Engineer: The target is a DUF2288 domain-containing protein, with this sequence: MKPGFSAKMPAFLLTDFLRIPPMTDQTSTLYAKLLGETAIIEWKALERFWAKGDLIWVDPNLDLIAVAEAMAENRSEIFAKWRSDGTVGPVSAEQALDLQSRDPEIWAVVVSPFIVIQVKGQEEA

The starting minibinder is: DRELERLIREHRRLVREIKRNAGDIRIVREKSRELDFVYGRIFDILRQNPELKDRYIERFIEGYASFSEEERRALFEARLEDDEQ

Computed backbone of the complex, before any changes:
Amino acid sequence: MKPGFSAKMPAFLLTDFLRIPPMTDQTSTLYAKLLGETAIIEWKALERFWAKGDLIWVDPNLDLIAVAEAMAENRSEIFAKWRSDGTVGPVSAEQALDLQSRDPEIWAVVVSPFIVIQVKGQEEA
Amino acid sequence: DRELERLIREHRRLVREIKRNAGDIRIVREKSRELDFVYGRIFDILRQNPELKDRYIERFIEGYASFSEEERRALFEARLEDDEQ
Repeated sequence: MKPGFSAKMPAFLLTDFLRIPPMTDQTSTLYAKLLGETAIIEWKALERFWAKGDLIWVDPNLDLIAVAEAMAENRSEIFAKWRSDGTVGPVSAEQALDLQSRDPEIWAVVVSPFIVIQVKGQEEA
Repeated sequence: DRELERLIREHRRLVREIKRNAGDIRIVREKSRELDFVYGRIFDILRQNPELKDRYIERFIEGYASFSEEERRALFEARLEDDEQ
């Protein structure tokens, strides 16, 4: 799959953005809440929480808010799969040094007791 | 239905108060907690009455979507302070 470059946008973007009327469960109230509570934060404001082990990193190809929603709803199966895939997990010391050095824009949302973060950037094929 | 309408109006009022007071972390913390309580009441009603979701979901989304970058930062920082206590 990956060598042939079918790295399509995540599934939530493949439907031509919900051409179906929103009378379905396409957007949840929790998703909307988490999206509105997501902020751009610099690393300096986050590093004390990294030291406590409270930061959860999310791969740029995943929907940060979908991950946060799944965590808030205690959906342990999908979270375990993301952990196994290596697309979600604690921020490593190497990652923390990189973030401190590059100081990129970081999307962050609180899902107590964790802070879920994702570097705002573009994924290249 | 009438209770949900009242909750949606209260939700909007709290959103406006946060926006007007984004520079005062104490007010943001207080109002965000009230907003979370109202959110929970709305969520429970919509879970029990899913047929009402389409009628109200857009007004609900609009409230959260109205926060600017600065306001979202204030909300985020208020939540961090609560977690540290």

Analyst: Every structure and outcome here is a computed prediction, with nothing measured in a lab.

Engineer: Suppose someone swaps in F60Y and I61L on binder helix 3, where Phe60 rests against target Thr29 and Ile61 against Ala32. Would that be a predicted upgrade for binding?

Analyst: No, a large predicted downgrade, with no reliable bound arrangement. The added hydroxyl or the shifted branching may fit poorly against this target helix, but their effects can't be separated. The start remains the template, meaning the best design so far, on which each step builds.

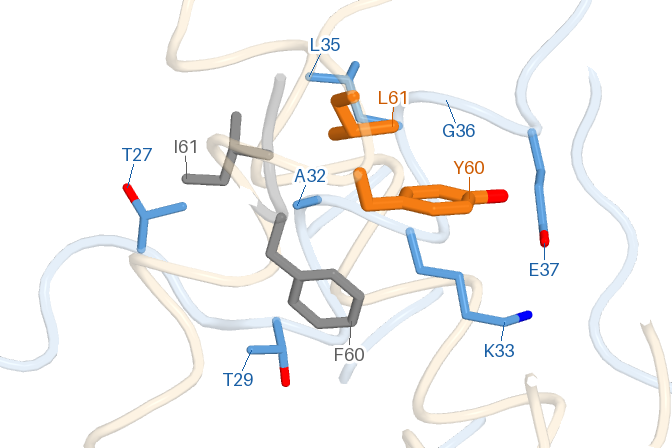
F60Y and I61L are overlaid on the earlier pose near target Thr29 and Ala32, with old side chains gray, new ones orange and target residues blue. The close-ups each come from a single predicted structure, whose polar contacts are dashed; the description keeps to bonds found in a majority of the models.

Engineer: On binder helix 4, Arg72 lies against target Gly36, Thr38 and Ala39, and Leu80 against Phe49, Val110 and Ile115. Does R72P with L80I reduce predicted affinity?

Analyst: Yes, it seems to fall sharply, and the binder's placement becomes uncertain. Proline probably disrupts the helix, though isoleucine, branched close to the backbone, could also pack badly.

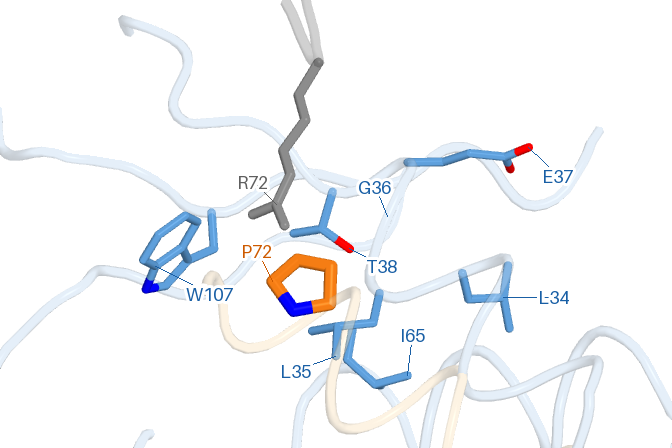
R72P is overlaid on the earlier pose beside target Gly36, Glu37 and Thr38.

Engineer: Ser32, on binder helix 2, has no consistent contact with the target. Does the S32F variant outperform the template in modelled binding?

Analyst: Yes, it is predicted to outperform. Phe32 settles against target Glu37, probably because the ring reaches the carbon stretch of that side chain where serine is too short. S32F joins the template.

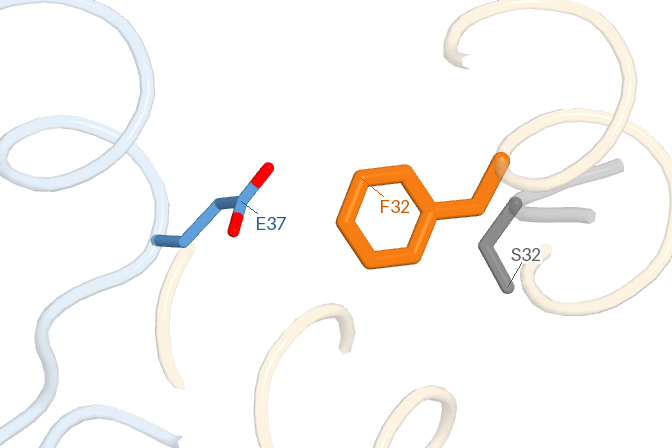
S32F is shown with target Glu37.

Engineer: Binder Phe67, in a loop, grazes target Gly36. Arg73, on helix 4, hydrogen-bonds to the target's Ile40 backbone, touches Ile41 and forms a salt bridge with Glu42. I'm tempted to drop F67L with R73N. Would I miss a better binder?

Analyst: No, drop it; predicted binding declines steeply, leaving no dependable pose. Leucine might support the loop less well, or asparagine might suit the helix poorly, but neither swap is isolated.

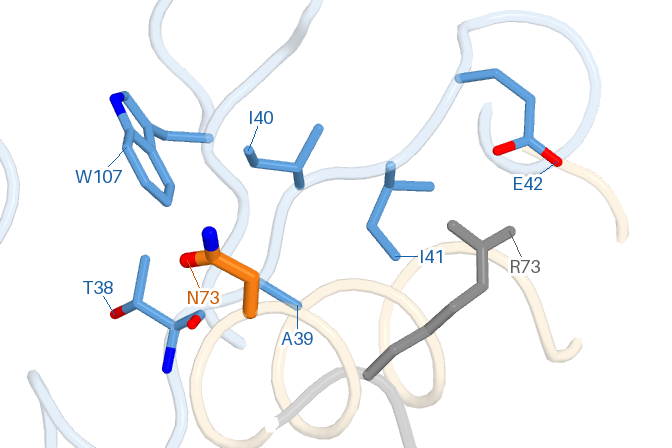
R73N is overlaid on the earlier pose near target Ile40, Ile41 and Glu42.

Engineer: Binder Phe43, on helix 2, brushes target Thr29, while Asp83, on helix 4, hydrogen-bonds to target Ser112. Would swapping in F43V and D83L be an upgrade?

Analyst: Yes, a predicted upgrade, and both enter the template. Val43 still only skims Thr29. Leu83 nestles among target Phe49, Val110, Ser112, Pro113 and Ile115, although binder Leu80 loses contact with Val110. This largely hydrophobic patch plausibly prefers leucine to a charged aspartate, but F43V may contribute too.

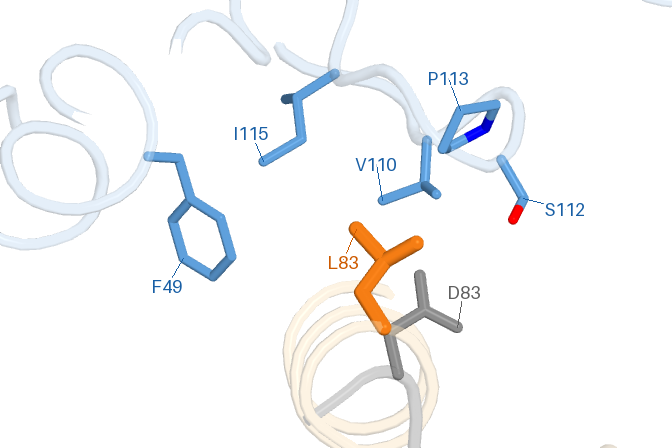
D83L is shown among target Phe49, Val110, Ser112, Pro113 and Ile115.

Engineer: Binder Lys53, on helix 3, just reaches target Met23, and Arg73 still engages Ile40, Ile41 and Glu42. Does K53M with R73F reduce modelled affinity?

Analyst: No, modelled affinity seems steady, so the template stays. Met53 has no lasting contact, and Phe73 keeps only the packing against Ile41. Binder Tyr39 gains a hydrogen bond to target Thr29, while Arg72 loses target Ala39. Arg73's polar contacts look dispensable, unless the other changes compensate.

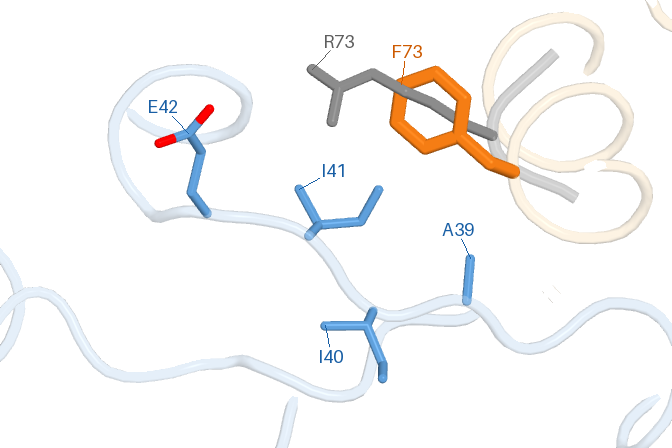
R73F is shown beside target Ile40, Ile41 and Glu42.

Engineer: Back on helix 3, binder Phe60 meets target Thr29 and Ile61 meets Ala32. Does the F60V and I61K variant outperform the template?

Analyst: Yes, it is predicted to bind better, and both swaps carry forward. Val60 keeps the Thr29 contact. Lys61 lies along target Ser28, Thr29 and Ala32 and hydrogen-bonds to the Thr27 backbone, while binder Arg72 loses Ala39. Lysine may suit this spot by combining a long carbon chain with a polar tip, though the smaller valine could share the credit.

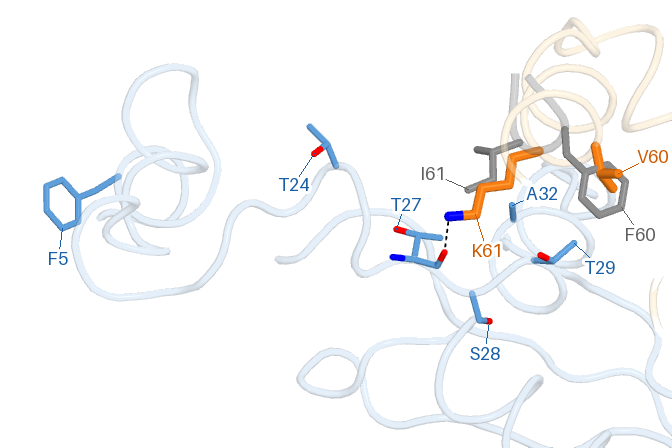
F60V and I61K are shown with target Thr27, Ser28, Thr29 and Ala32.

Engineer: Binder Arg73 pairs with target Glu42, and Leu83 occupies the patch around Phe49 and Ile115. If I drop R73E with L83W from the panel, do I miss a better binder?

Analyst: No, expected binding declines severely, and no credible complex emerges. Glutamate could repel Glu42, tryptophan could be too bulky for the patch, or both.

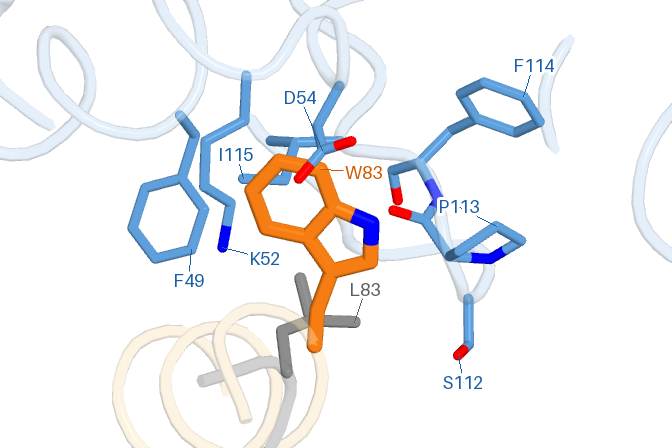
L83W is overlaid on the earlier pose near target Phe49, Pro113 and Ile115.

Engineer: Binder Arg72 now sits against target Gly36 and Thr38 and hydrogen-bonds to the Thr38 backbone. Suppose someone swaps in R72Q alone. Is that an upgrade?

Analyst: No, a large predicted downgrade, without a trustworthy pose. This single swap shows that the position matters. Glutamine is comfortable in helices, so the likely loss is arginine's reach and its charged, hydrogen-bonding tip against the target backbone.

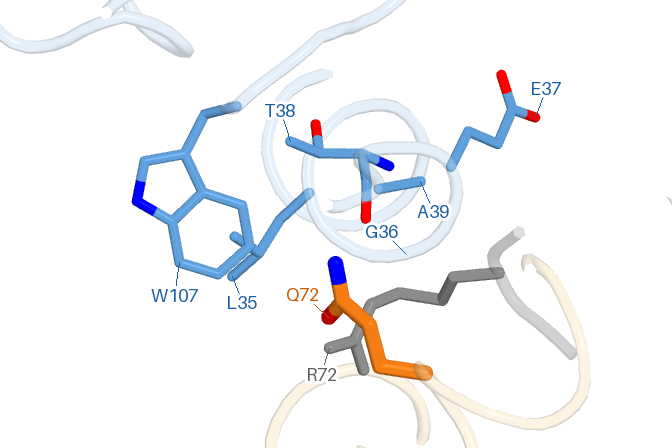
R72Q is overlaid on the earlier pose beside target Gly36, Thr38 and Ala39.

Engineer: On binder helix 2, Asp36 forms a salt bridge with target Lys33, close to the like-charged Glu37. Binder Tyr39 leans on Thr29 and Lys33 and hydrogen-bonds to the Leu30 backbone. Does D36E with Y39E reduce computed affinity?

Analyst: Yes, computed affinity drops greatly, even though both glutamates form salt bridges with Lys33. Glu36 also lies against that lysine and stays near Glu37. The tyrosine's contacts vanish, binder Lys61 loses its bond to Thr27, and binder Phe76 loses target Leu46. Extra negative charge may be a poor substitute for ring packing, though either swap could be responsible.

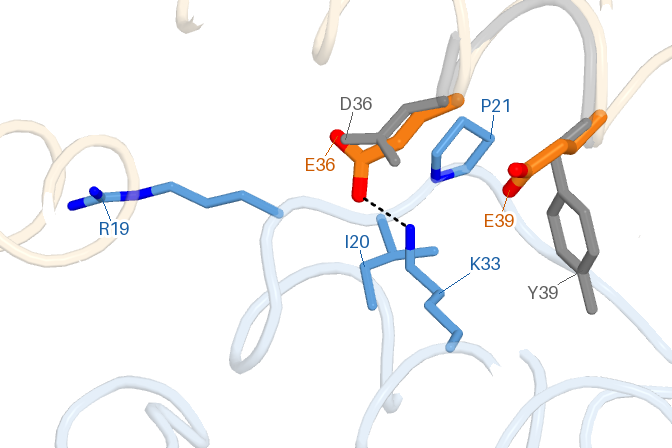
D36E and Y39E are shown near target Arg19 and Lys33, with the old binder overlaid on the new pose.

Engineer: Binder Val60 touches target Thr29, and Arg72 holds Gly36 and Thr38. Does the V60R and R72G variant outperform the template?

Analyst: No, it is predicted to underperform badly, with no clear docking position. Glycine removes the Arg72 side chain and may loosen the helix. That fits the R72Q result, although a long, charged residue at 60 could add harm.

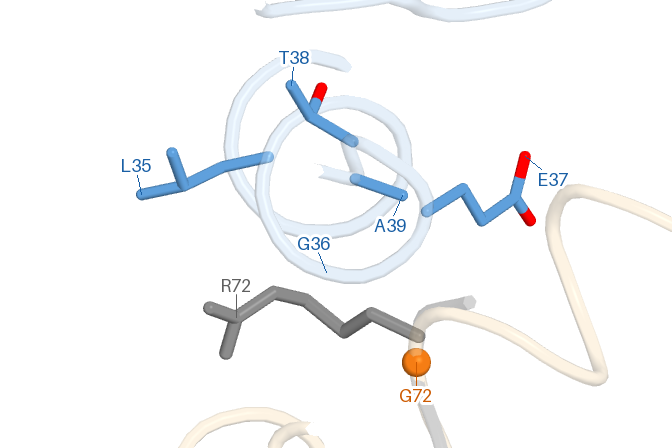
R72G is overlaid on the earlier pose near target Gly36, Glu37 and Thr38.

Engineer: I'm tempted to skip Y39F with R73G. Binder Tyr39 contacts target Thr29, Leu30 and Lys33, and Arg73 spans Ile40 to Glu42. Would I miss a better binder?

Analyst: No, it is expected to bind about the same, so neither swap is kept. Phe39 still packs against Thr29 and Lys33 without the Leu30 hydrogen bond, and Gly73 only grazes target Ala39. This suggests that the ring matters more than the hydroxyl at 39, and again that Arg73 is replaceable.

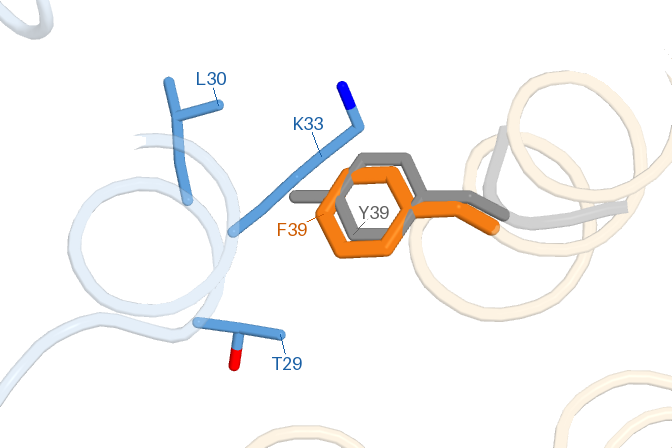
Y39F is shown with target Thr29, Leu30 and Lys33.

Engineer: Binder Asp36 pairs with target Lys33, and Tyr64, on helix 3, presses against the same lysine. Suppose someone swaps in D36A and Y64M. Would that be an upgrade?

Analyst: No, a large predicted downgrade. Ala36 has no regular partner, and Met64 meets target Gly36 instead. Binder Tyr39 loses its bond to Leu30, and Lys61 loses its Thr27 bond and Thr29 contact. Releasing Lys33 from two sides may unsettle this whole region, though each swap's share is unknown.

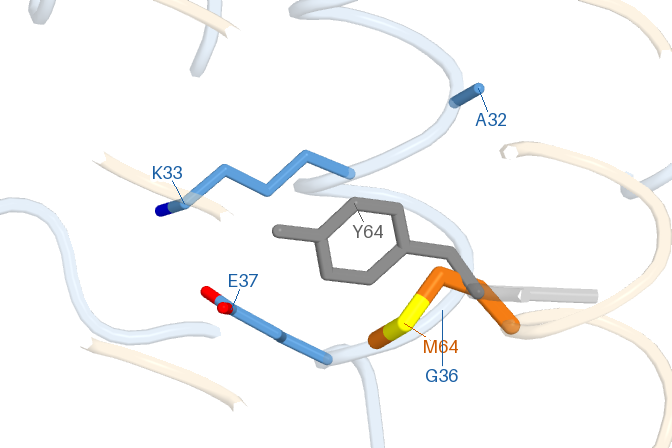
Y64M is shown near target Ala32, Lys33 and Gly36.

Engineer: Glu84, on binder helix 4, forms a salt bridge with target Arg48 and touches Phe49. Does E84Q reduce predicted affinity?

Analyst: No, it seems steady in the prediction, and the template is unchanged. Gln84 hydrogen-bonds to Arg48 and keeps Phe49, while binder Tyr39 gains a bond to target Thr29. A neutral residue of similar shape apparently serves as well as the charged one.

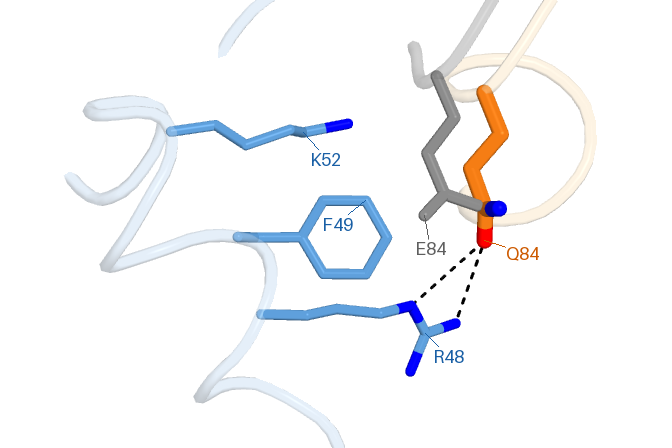
E84Q is shown with target Arg48, Phe49 and Lys52.

Engineer: Binder Val60 rests on target Thr29. Does the V60H variant outperform the template?

Analyst: No, its modelled binding is weaker. His60 still touches Thr29, so the contacts don't explain the decline. Possibly a polar ring is less comfortable there than a compact hydrophobic group.

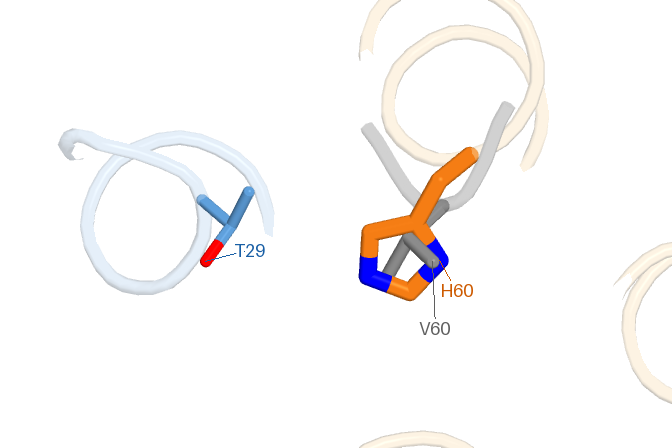
V60H is shown beside target Thr29.

Engineer: Binder Gln48, on helix 2, has no persistent target contact, and Glu69, on helix 4, skims target Ile40. Would dropping Q48R with E69P mean missing a better binder?

Analyst: No, predicted binding is about the same, so the template stands. Neither new residue holds on to the target, and binder Arg72 loses its bond to the Thr38 backbone. Proline is probably tolerated because 69 lies near the start of the helix, where its missing backbone hydrogen costs little.

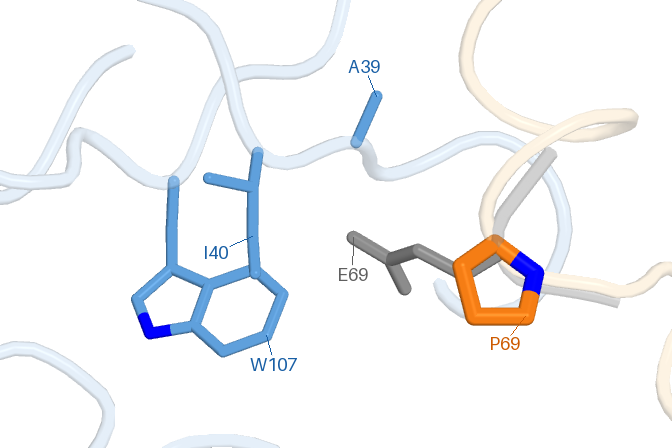
E69P is shown near target Ala39, Ile40 and Trp107.

Engineer: Suppose someone swaps in E84W, where binder Glu84 meets target Arg48 and Phe49. Would that be an upgrade?

Analyst: No, more of a wash in predicted binding, and it isn't kept. Trp84 lies against target Arg48, Phe49 and Lys52. The broader packing may simply offset the lost salt bridge, or this end position may contribute little.

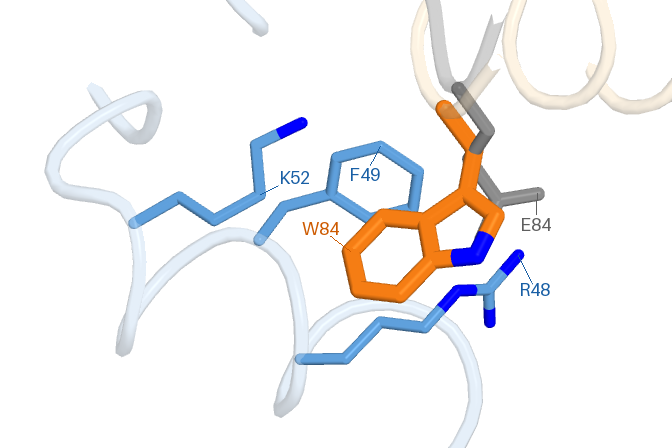
E84W is shown with target Arg48, Phe49 and Lys52.

Engineer: Which design comes out best overall?

Analyst: The one carrying S32F, F43V, F60V, I61K and D83L, which is predicted to bind far better than the start, with a confidently modelled interface. Its sequence is: DRELERLIREHRRLVREIKRNAGDIRIVREKFRELDFVYGRIVDILRQNPELKDRYIERVKEGYASFSEEERRALFEARLEDLEQ

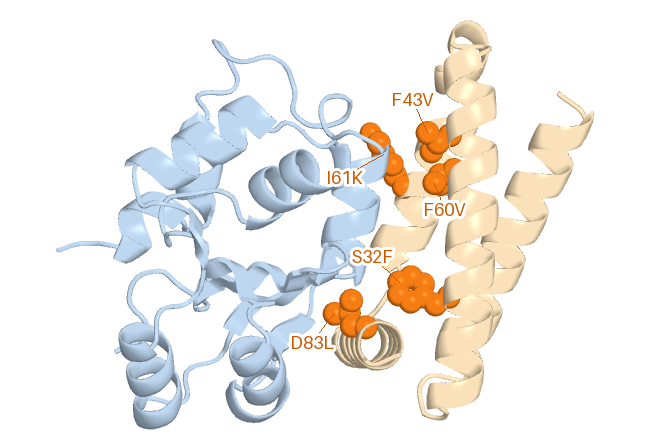
The whole final complex is shown with the target pale blue, the binder pale orange and the side chains that differ from the start as orange spheres.

Engineer: So what does this target want from a binder?

Analyst: The predictions favor a hydrophobic face on binder helix 4. Phe76, never varied here, lies across target residues including Ile41, Leu46 and Val110, while Leu80 and Leu83 cover Phe49 and Ile115. They also favor arginine at binder position 72, against target Gly36 and Thr38. Binder positions 69, 73 and 84 are more forgiving, although asparagine and glutamate at 73 both appear in pairs that fare very poorly.

Along the target helix from Thr29 to Glu37, the favored binder has aromatic rings at 32, 39 and 64, an aspartate at 36 facing target Lys33, a small hydrophobic residue at 60, and a lysine at 61 reaching the target's Thr27 backbone.

The predictions argue against replacing binder Arg72 or putting histidine at 60. Less certainly, because the evidence comes from paired swaps, they discourage tryptophan at 83, proline further inside helix 4, and stripping away the rings and acid that surround target Lys33.